# Nanobody substitutions against a helical face of a DUF309 protein

The target was a bacterial DUF309 domain-containing protein, or possibly one domain of it. The site was largely helical, a hydrophobic patch bordered by charged residues.

Target sequence: MLPDPWVERAWEIHRQLECLPVGTILKATVWLEERHRKAPHWKTAVAIALHYLVLAIREEGQAHADMIEEYLFRAVRWREAAILRLNEICPPTVRQGSGISCGH

Starting nanobody, 124 residues: QVQLQESGGGLVQTGGSLRLSCKASGRISSFYAMAWSRQAPGKQREFVASIIIAFSFPYYSGSVKGRFTVSRDNAKETVYLQMNDLKPEDSAVYYCAAPKLTGTPRPPGEFDYWGRGTQVTVSS

All structures and binding outcomes here were computed, not measured. Numbering is sequential along each chain, with no antibody scheme.

At the start, the binder's CDR2 laid Ile52, Phe55, Phe57 and Tyr59 across the patch. Binder Tyr32 in CDR1 and Pro105 in CDR3 met target Phe73, and framework Lys65 paired with target Glu60. Each round modified the parent, the best design so far, which changed only where stated.

## Round 1: L101Y

Leu101, in the binder's CDR3, had no stable contact with the target. With tyrosine there, predicted affinity rose, and the variant became the parent. Tyr101 hydrogen-bonded to target Glu80, something leucine's side chain cannot do, which probably explains the gain.

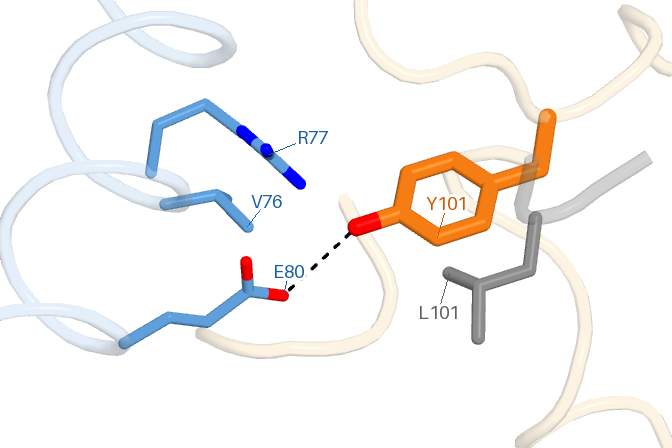
L101Y, with the old side chain gray, the new one orange, and target Val76, Arg77 and Glu80 blue. Only one of the repeated predictions is pictured each time, with dashes for its possible hydrogen bonds; the text goes by what most predictions agree on, which may be fewer bonds.

## Round 2: S56A, T104I and P105F

Binder Ser56 grazed target Met1, while Thr104 brushed target Phe73 and Pro105 packed against it. Predicted affinity fell sharply. No reliable pose emerged, so the loss could not be traced to a contact or a single substitution.

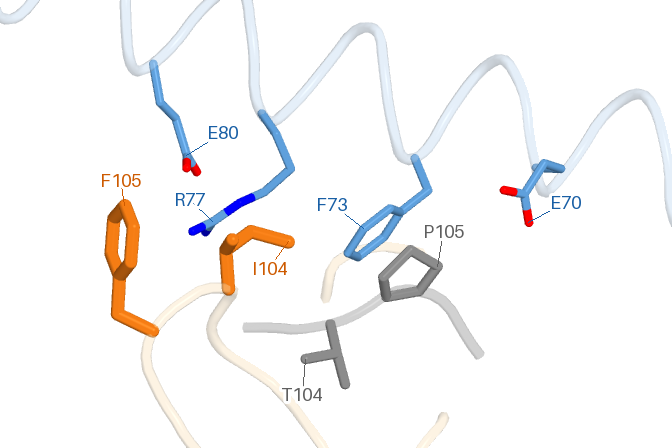
T104I and P105F overlaid on the parent's pose, near target Glu70, Phe73 and Arg77.

## Round 3: F57L and G103K

Binder Phe57 lay against target Val7, Ala56, Ile57 and Leu72, whereas Gly103 only skimmed target Arg77. The variant was far inferior by the score and could not be placed confidently. Leucine may have underfilled the patch, or lysine may have been repelled by the arginine.

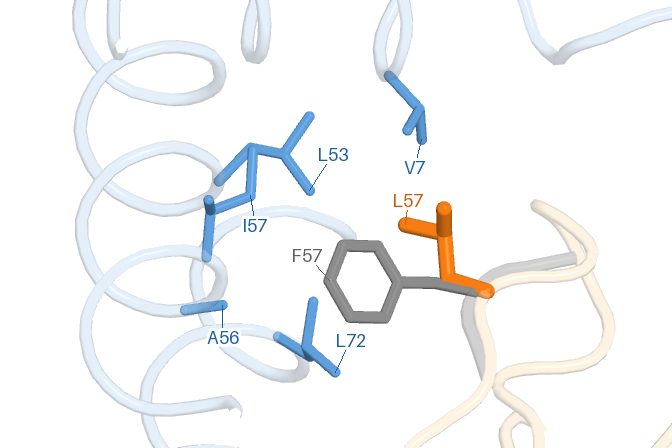
F57L overlaid on the parent's pose, among target Val7, Ala56, Ile57 and Leu72.

## Round 4: T102N and P108H

Binder Thr102 had no persistent partner, and Pro108 rested on target Glu69 and Glu70. Predicted binding was essentially unchanged. Asn102 stayed free and His108 hydrogen-bonded to target Glu69, perhaps an even trade for the lost packing.

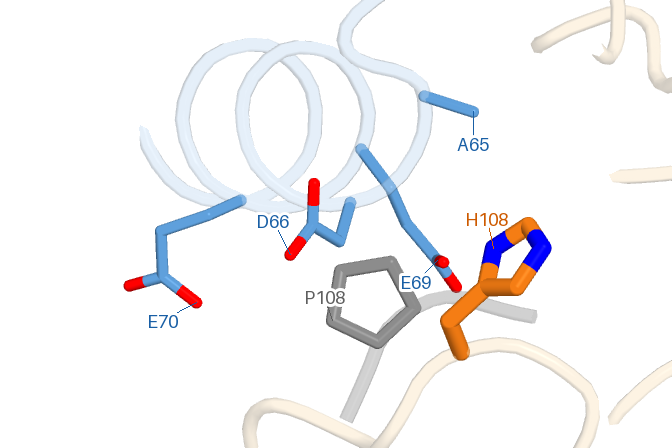
P108H beside target Ala65, Asp66, Glu69 and Glu70.

## Round 5: I52Y, F57L and P108F

Binder Ile52 and Phe57 shared target Leu72, and Pro108 met target Glu69 and Glu70. A large decrease in predicted affinity followed, with no dependable pose. Two added rings may have crowded the interface, although the recurring F57L was equally suspect.

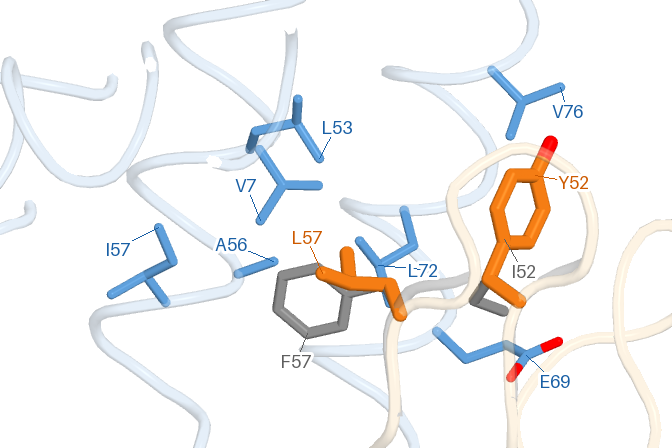
F57L and I52Y overlaid on the parent's pose, near target Ile57, Leu72 and Val76.

## Round 6: Y101R

This substitution replaced the binder tyrosine bonded to target Glu80. Predicted binding was reduced. Arginine could in principle pair with glutamate, but it made no lasting contact, so the bond was apparently lost without compensation.

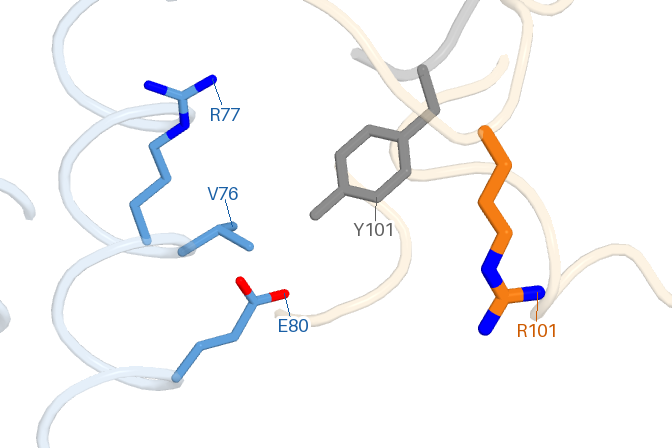
Y101R near target Val76, Arg77 and Glu80.

## Round 7: I52V and P99K

Binder Ile52 touched target Leu72, while Pro99 in CDR3 had no regular partner. Predicted affinity increased greatly, and both substitutions were kept. Val52 still reached target Leu72, and Lys99 formed a salt bridge with target Glu69, although Tyr101 lost its hydrogen bond. The bridge seems the likelier cause, but neither change was tested alone.

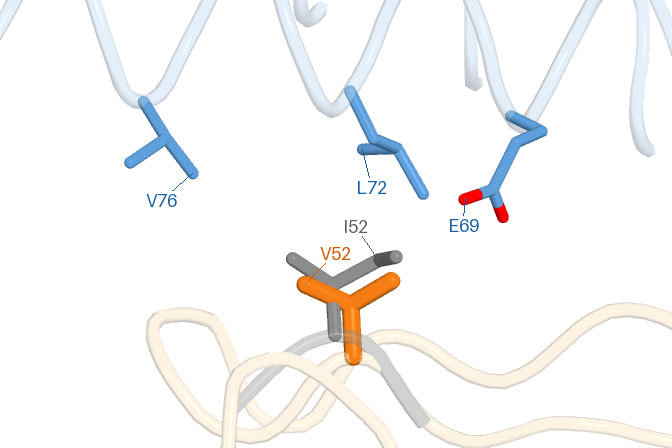
I52V beside target Glu69, Leu72 and Val76.

## Round 8: F57N and P105V

Binder Phe57 occupied the hydrophobic patch, and Pro105 leaned on target Phe73. Predicted affinity fell. The nanobody adopted a different pose, with Asn57 against target Lys27 and hydrogen-bonded to its backbone, and Val105 disengaged. A small polar amide probably suited the original patch poorly.

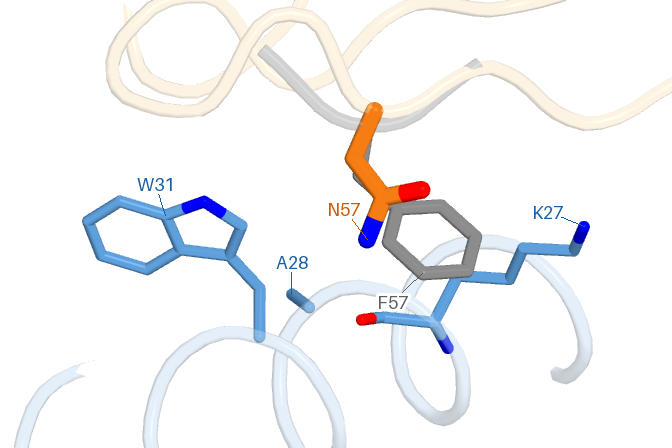
F57N near target Lys27, Ala28 and Trp31, with the parent overlaid on the new pose.

## Round 9: P58K and T102Y

Both binder residues were peripheral, Pro58 grazing target Glu60 and Thr102 grazing target Phe73 and Arg77. Predicted binding was severely reduced, and the pose became uncertain. Such light contacts do not explain so large a loss.

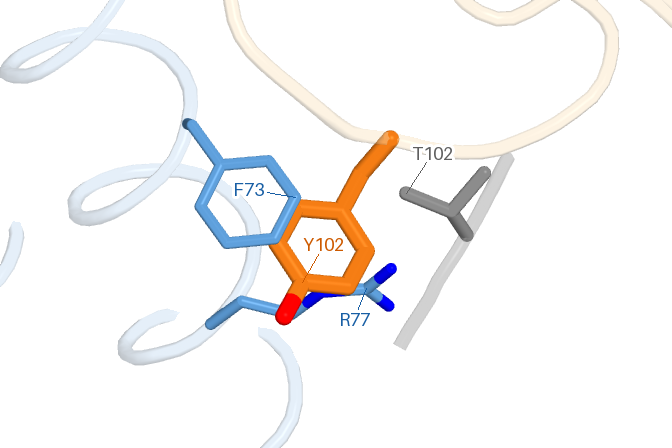
T102Y overlaid on the parent's pose, beside target Phe73 and Arg77.

## Round 10: Y32I and F55I

Binder Tyr32 lay against target Phe73 and bonded to its backbone; Phe55 nestled among target Trp6, Val7, Leu53, Ala75, Val76 and Arg79. Predicted affinity fell steeply, leaving no credible pose. Isoleucine offers neither a flat ring nor a hydroxyl, so either replacement could have been responsible.

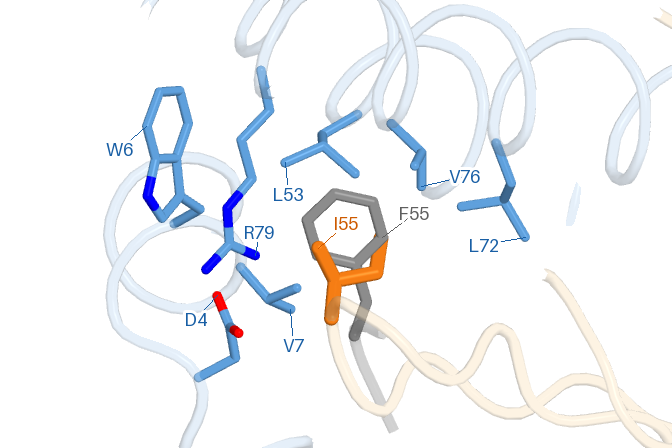
F55I among target Trp6, Val7, Leu53, Val76 and Arg79.

## Round 11: P58A and Y101S

Binder Pro58 skimmed target Glu60, and Tyr101 by now only brushed target Val76 and Glu80. Superior by the score, this variant became the parent. Ala58 remained marginal and Ser101 made no stable contact. Target Glu69 gained a hydrogen bond from the backbone of binder Gly109 and lost one from binder Tyr59. These contacts do not clearly explain the gain.

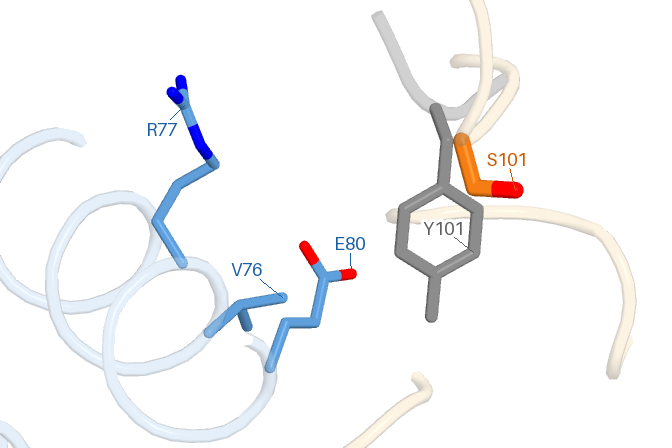
Y101S near target Val76, Arg77 and Glu80.

## Round 12: F55R

Binder Phe55 filled the pocket around target Trp6, Leu53 and Arg79. Arginine there greatly decreased predicted affinity, and no trustworthy pose remained. The mostly nonpolar pocket probably could not accommodate a positive charge, particularly beside the target's own arginine.

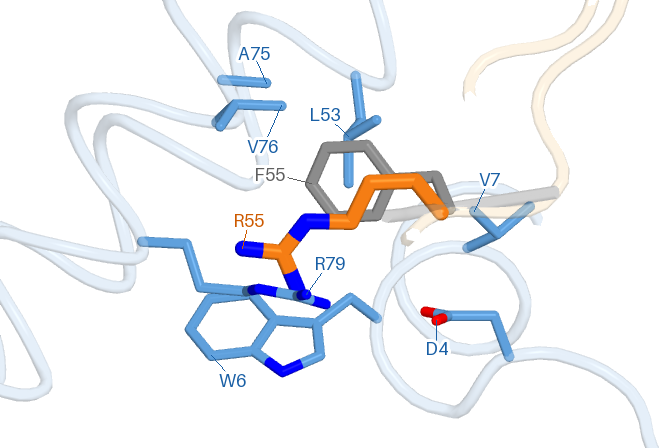
F55R overlaid on the parent's pose, among target Trp6, Leu53, Val76 and Arg79.

## Round 13: Y32P, F57A and P108N

Binder Tyr32 contacted target Phe73 and Val76, Phe57 covered its patch, and Pro108 met target Glu69. The result was far inferior by the score, with its placement unresolved. Removing two aromatic rings plausibly cost too much packing, and proline may have distorted CDR1.

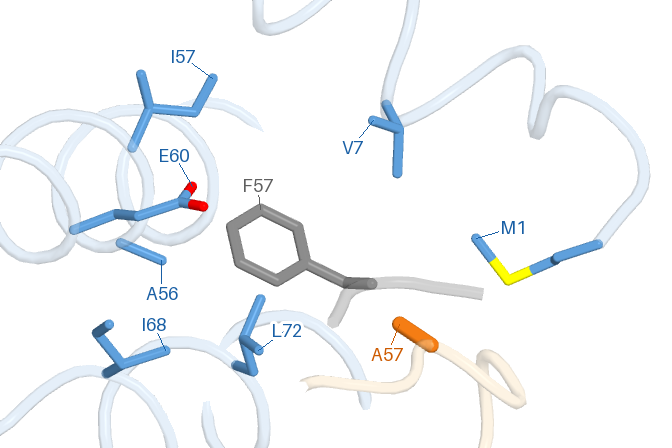
F57A among target Val7, Ala56, Ile57, Glu60 and Leu72.

## Round 14: K99W and P105F

Binder Lys99 held the salt bridge to target Glu69, and Pro105 sat on target Phe73. Predicted affinity fell a long way, and no pose was convincing. Tryptophan cannot keep the bridge, but P105F, also present in round 2, may have contributed.

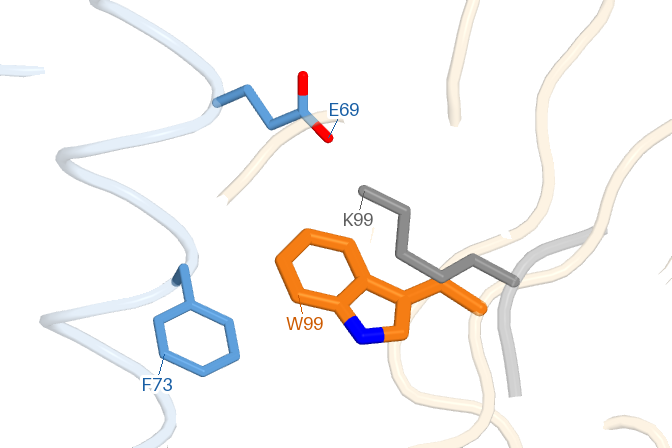
K99W beside target Glu69 and Phe73.

## Round 15: F57M and K99R

Binder Phe57 spanned target Val7, Ala56, Ile57, Glu60 and Leu72, while Lys99 paired with target Glu69. Predicted binding was greatly reduced. Arg99 kept the bridge and reached target Phe73, but Met57 retained only target Val7 and Leu72. The pose shifted: binder Tyr32 gained contacts while Phe47, Val52 and Ala54 lost theirs. Keeping charge and hydrophobicity was apparently not enough without the same shapes.

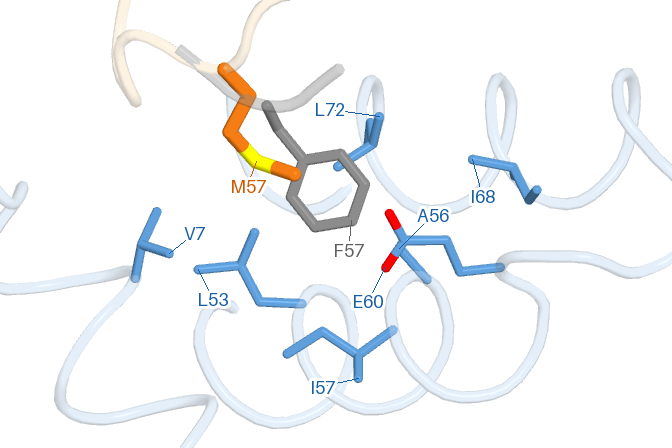
F57M among target Val7, Ala56, Ile57 and Leu72.

## Round 16: F55Y, S56G and F57Y

The binder's two CDR2 phenylalanines covered the hydrophobic patch, and Ser56 between them grazed target Met1. Predicted affinity decreased sharply, without a reliable pose. Burying hydroxyls may have been costly, or glycine may have loosened the loop.

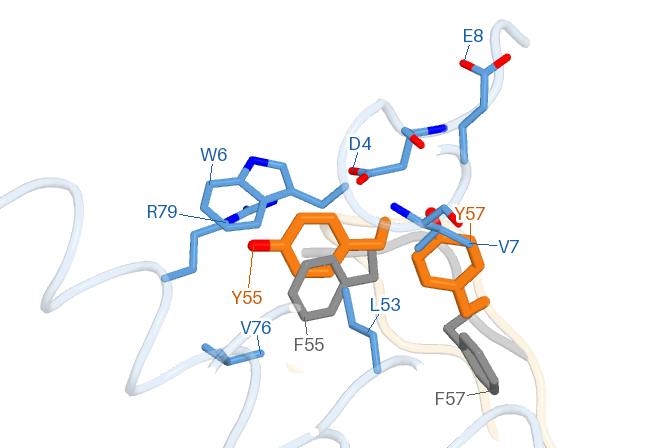
F55Y and F57Y overlaid on the parent's pose, near target Trp6, Val7, Leu53 and Arg79.

## Round 17: S101Y, T102S and P108L

Binder Ser101 and Thr102 lacked stable contacts, and Pro108 rested on target Glu69. Predicted affinity rose, and all three were carried forward. Tyr101 packed against target Val76, Ser102 brushed target Phe73 and Arg77, and Leu108 reached target Ala65 and Asp66. Binder Tyr32 and Tyr59 replaced Gly109 in hydrogen-bonding to target Glu69. The added packing and bonds may both have helped.

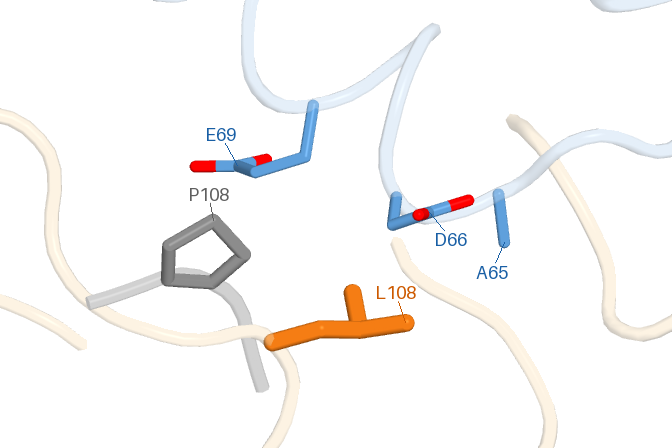
P108L beside target Ala65, Asp66 and Glu69.

## Round 18: Y101E and L108N

Binder Tyr101 covered target Val76, and Leu108 covered target Ala65 and Asp66. The polar pair proved inferior by the score. Glu101 touched target Phe73 instead and Asn108 found no steady partner, suggesting that the nonpolar packing had been useful.

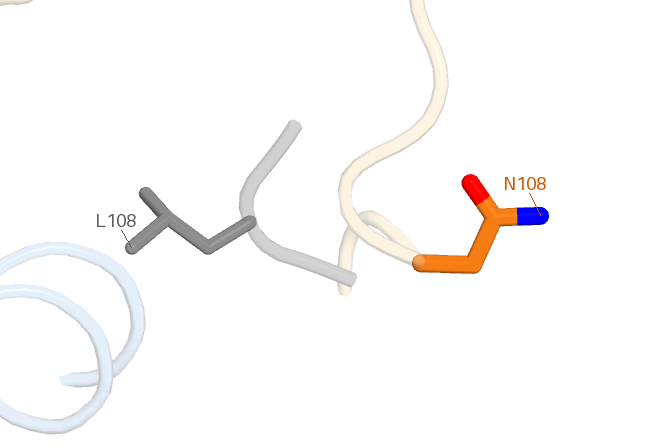
L108N, with the parent overlaid on the new pose and no target residue close enough to draw.

## Round 19: Y32L, A33S and P105L

Binder Tyr32 engaged target Glu69, Phe73 and Val76; Ala33 had no stable contact, and Pro105 met target Phe73. Predicted binding stayed about level, so the parent was retained. Leu32 kept target Phe73, Ser33 grazed target Glu69, and Leu105 spread across target Glu69, Glu70 and Phe73. Among other changes, binder Tyr101 regained its bond to target Glu80, while target Glu69 lost both tyrosine bonds. Gains and losses plausibly cancelled.

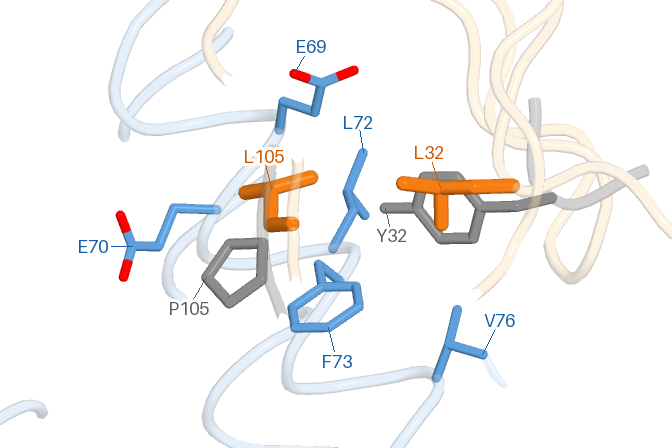
Y32L and P105L near target Glu69, Glu70, Phe73 and Val76.

## The resulting design: I52V, P58A, P99K, L101Y, T102S and P108L

The best design came from round 17. Its predicted affinity was far above that of the start, and its interface was modelled with confidence.

Final sequence: QVQLQESGGGLVQTGGSLRLSCKASGRISSFYAMAWSRQAPGKQREFVASIVIAFSFAYYSGSVKGRFTVSRDNAKETVYLQMNDLKPEDSAVYYCAAKKYSGTPRPLGEFDYWGRGTQVTVSS

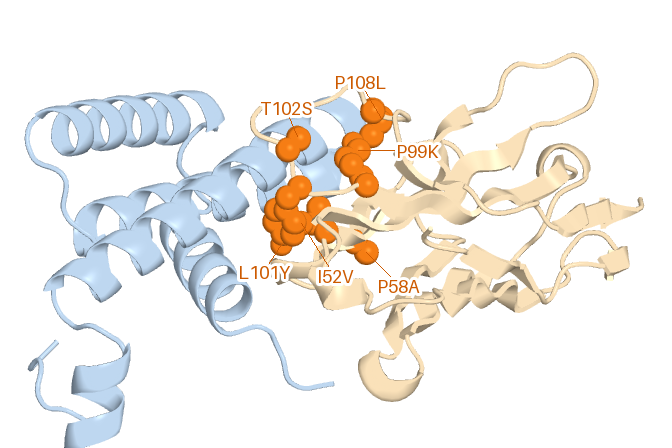
The final complex, with the target pale blue, the binder pale orange and side chains differing from the start as orange spheres.

The predictions favored a hydrophobic CDR2 core, with phenylalanine at binder positions 55 and 57, supported by a small aliphatic residue at 52 and tyrosine at 59. Every variant replacing either phenylalanine lost predicted affinity, though only F55R was tested alone.

Around that core, they favored partners for the target's glutamates: binder Lys65 for target Glu60, and binder Lys99, Tyr32 and Tyr59 for target Glu69. The edges were more tolerant, with binder Tyr101 and Leu108 the best combination seen, and leucines at 32 and 105 accepted alongside A33S.

The predictions argued against charged, polar or non-aromatic replacements at binder positions 55 and 57. Less certainly, since these changes always came with others, they also disfavored aromatic bulk at 52, 99, 102 and 105.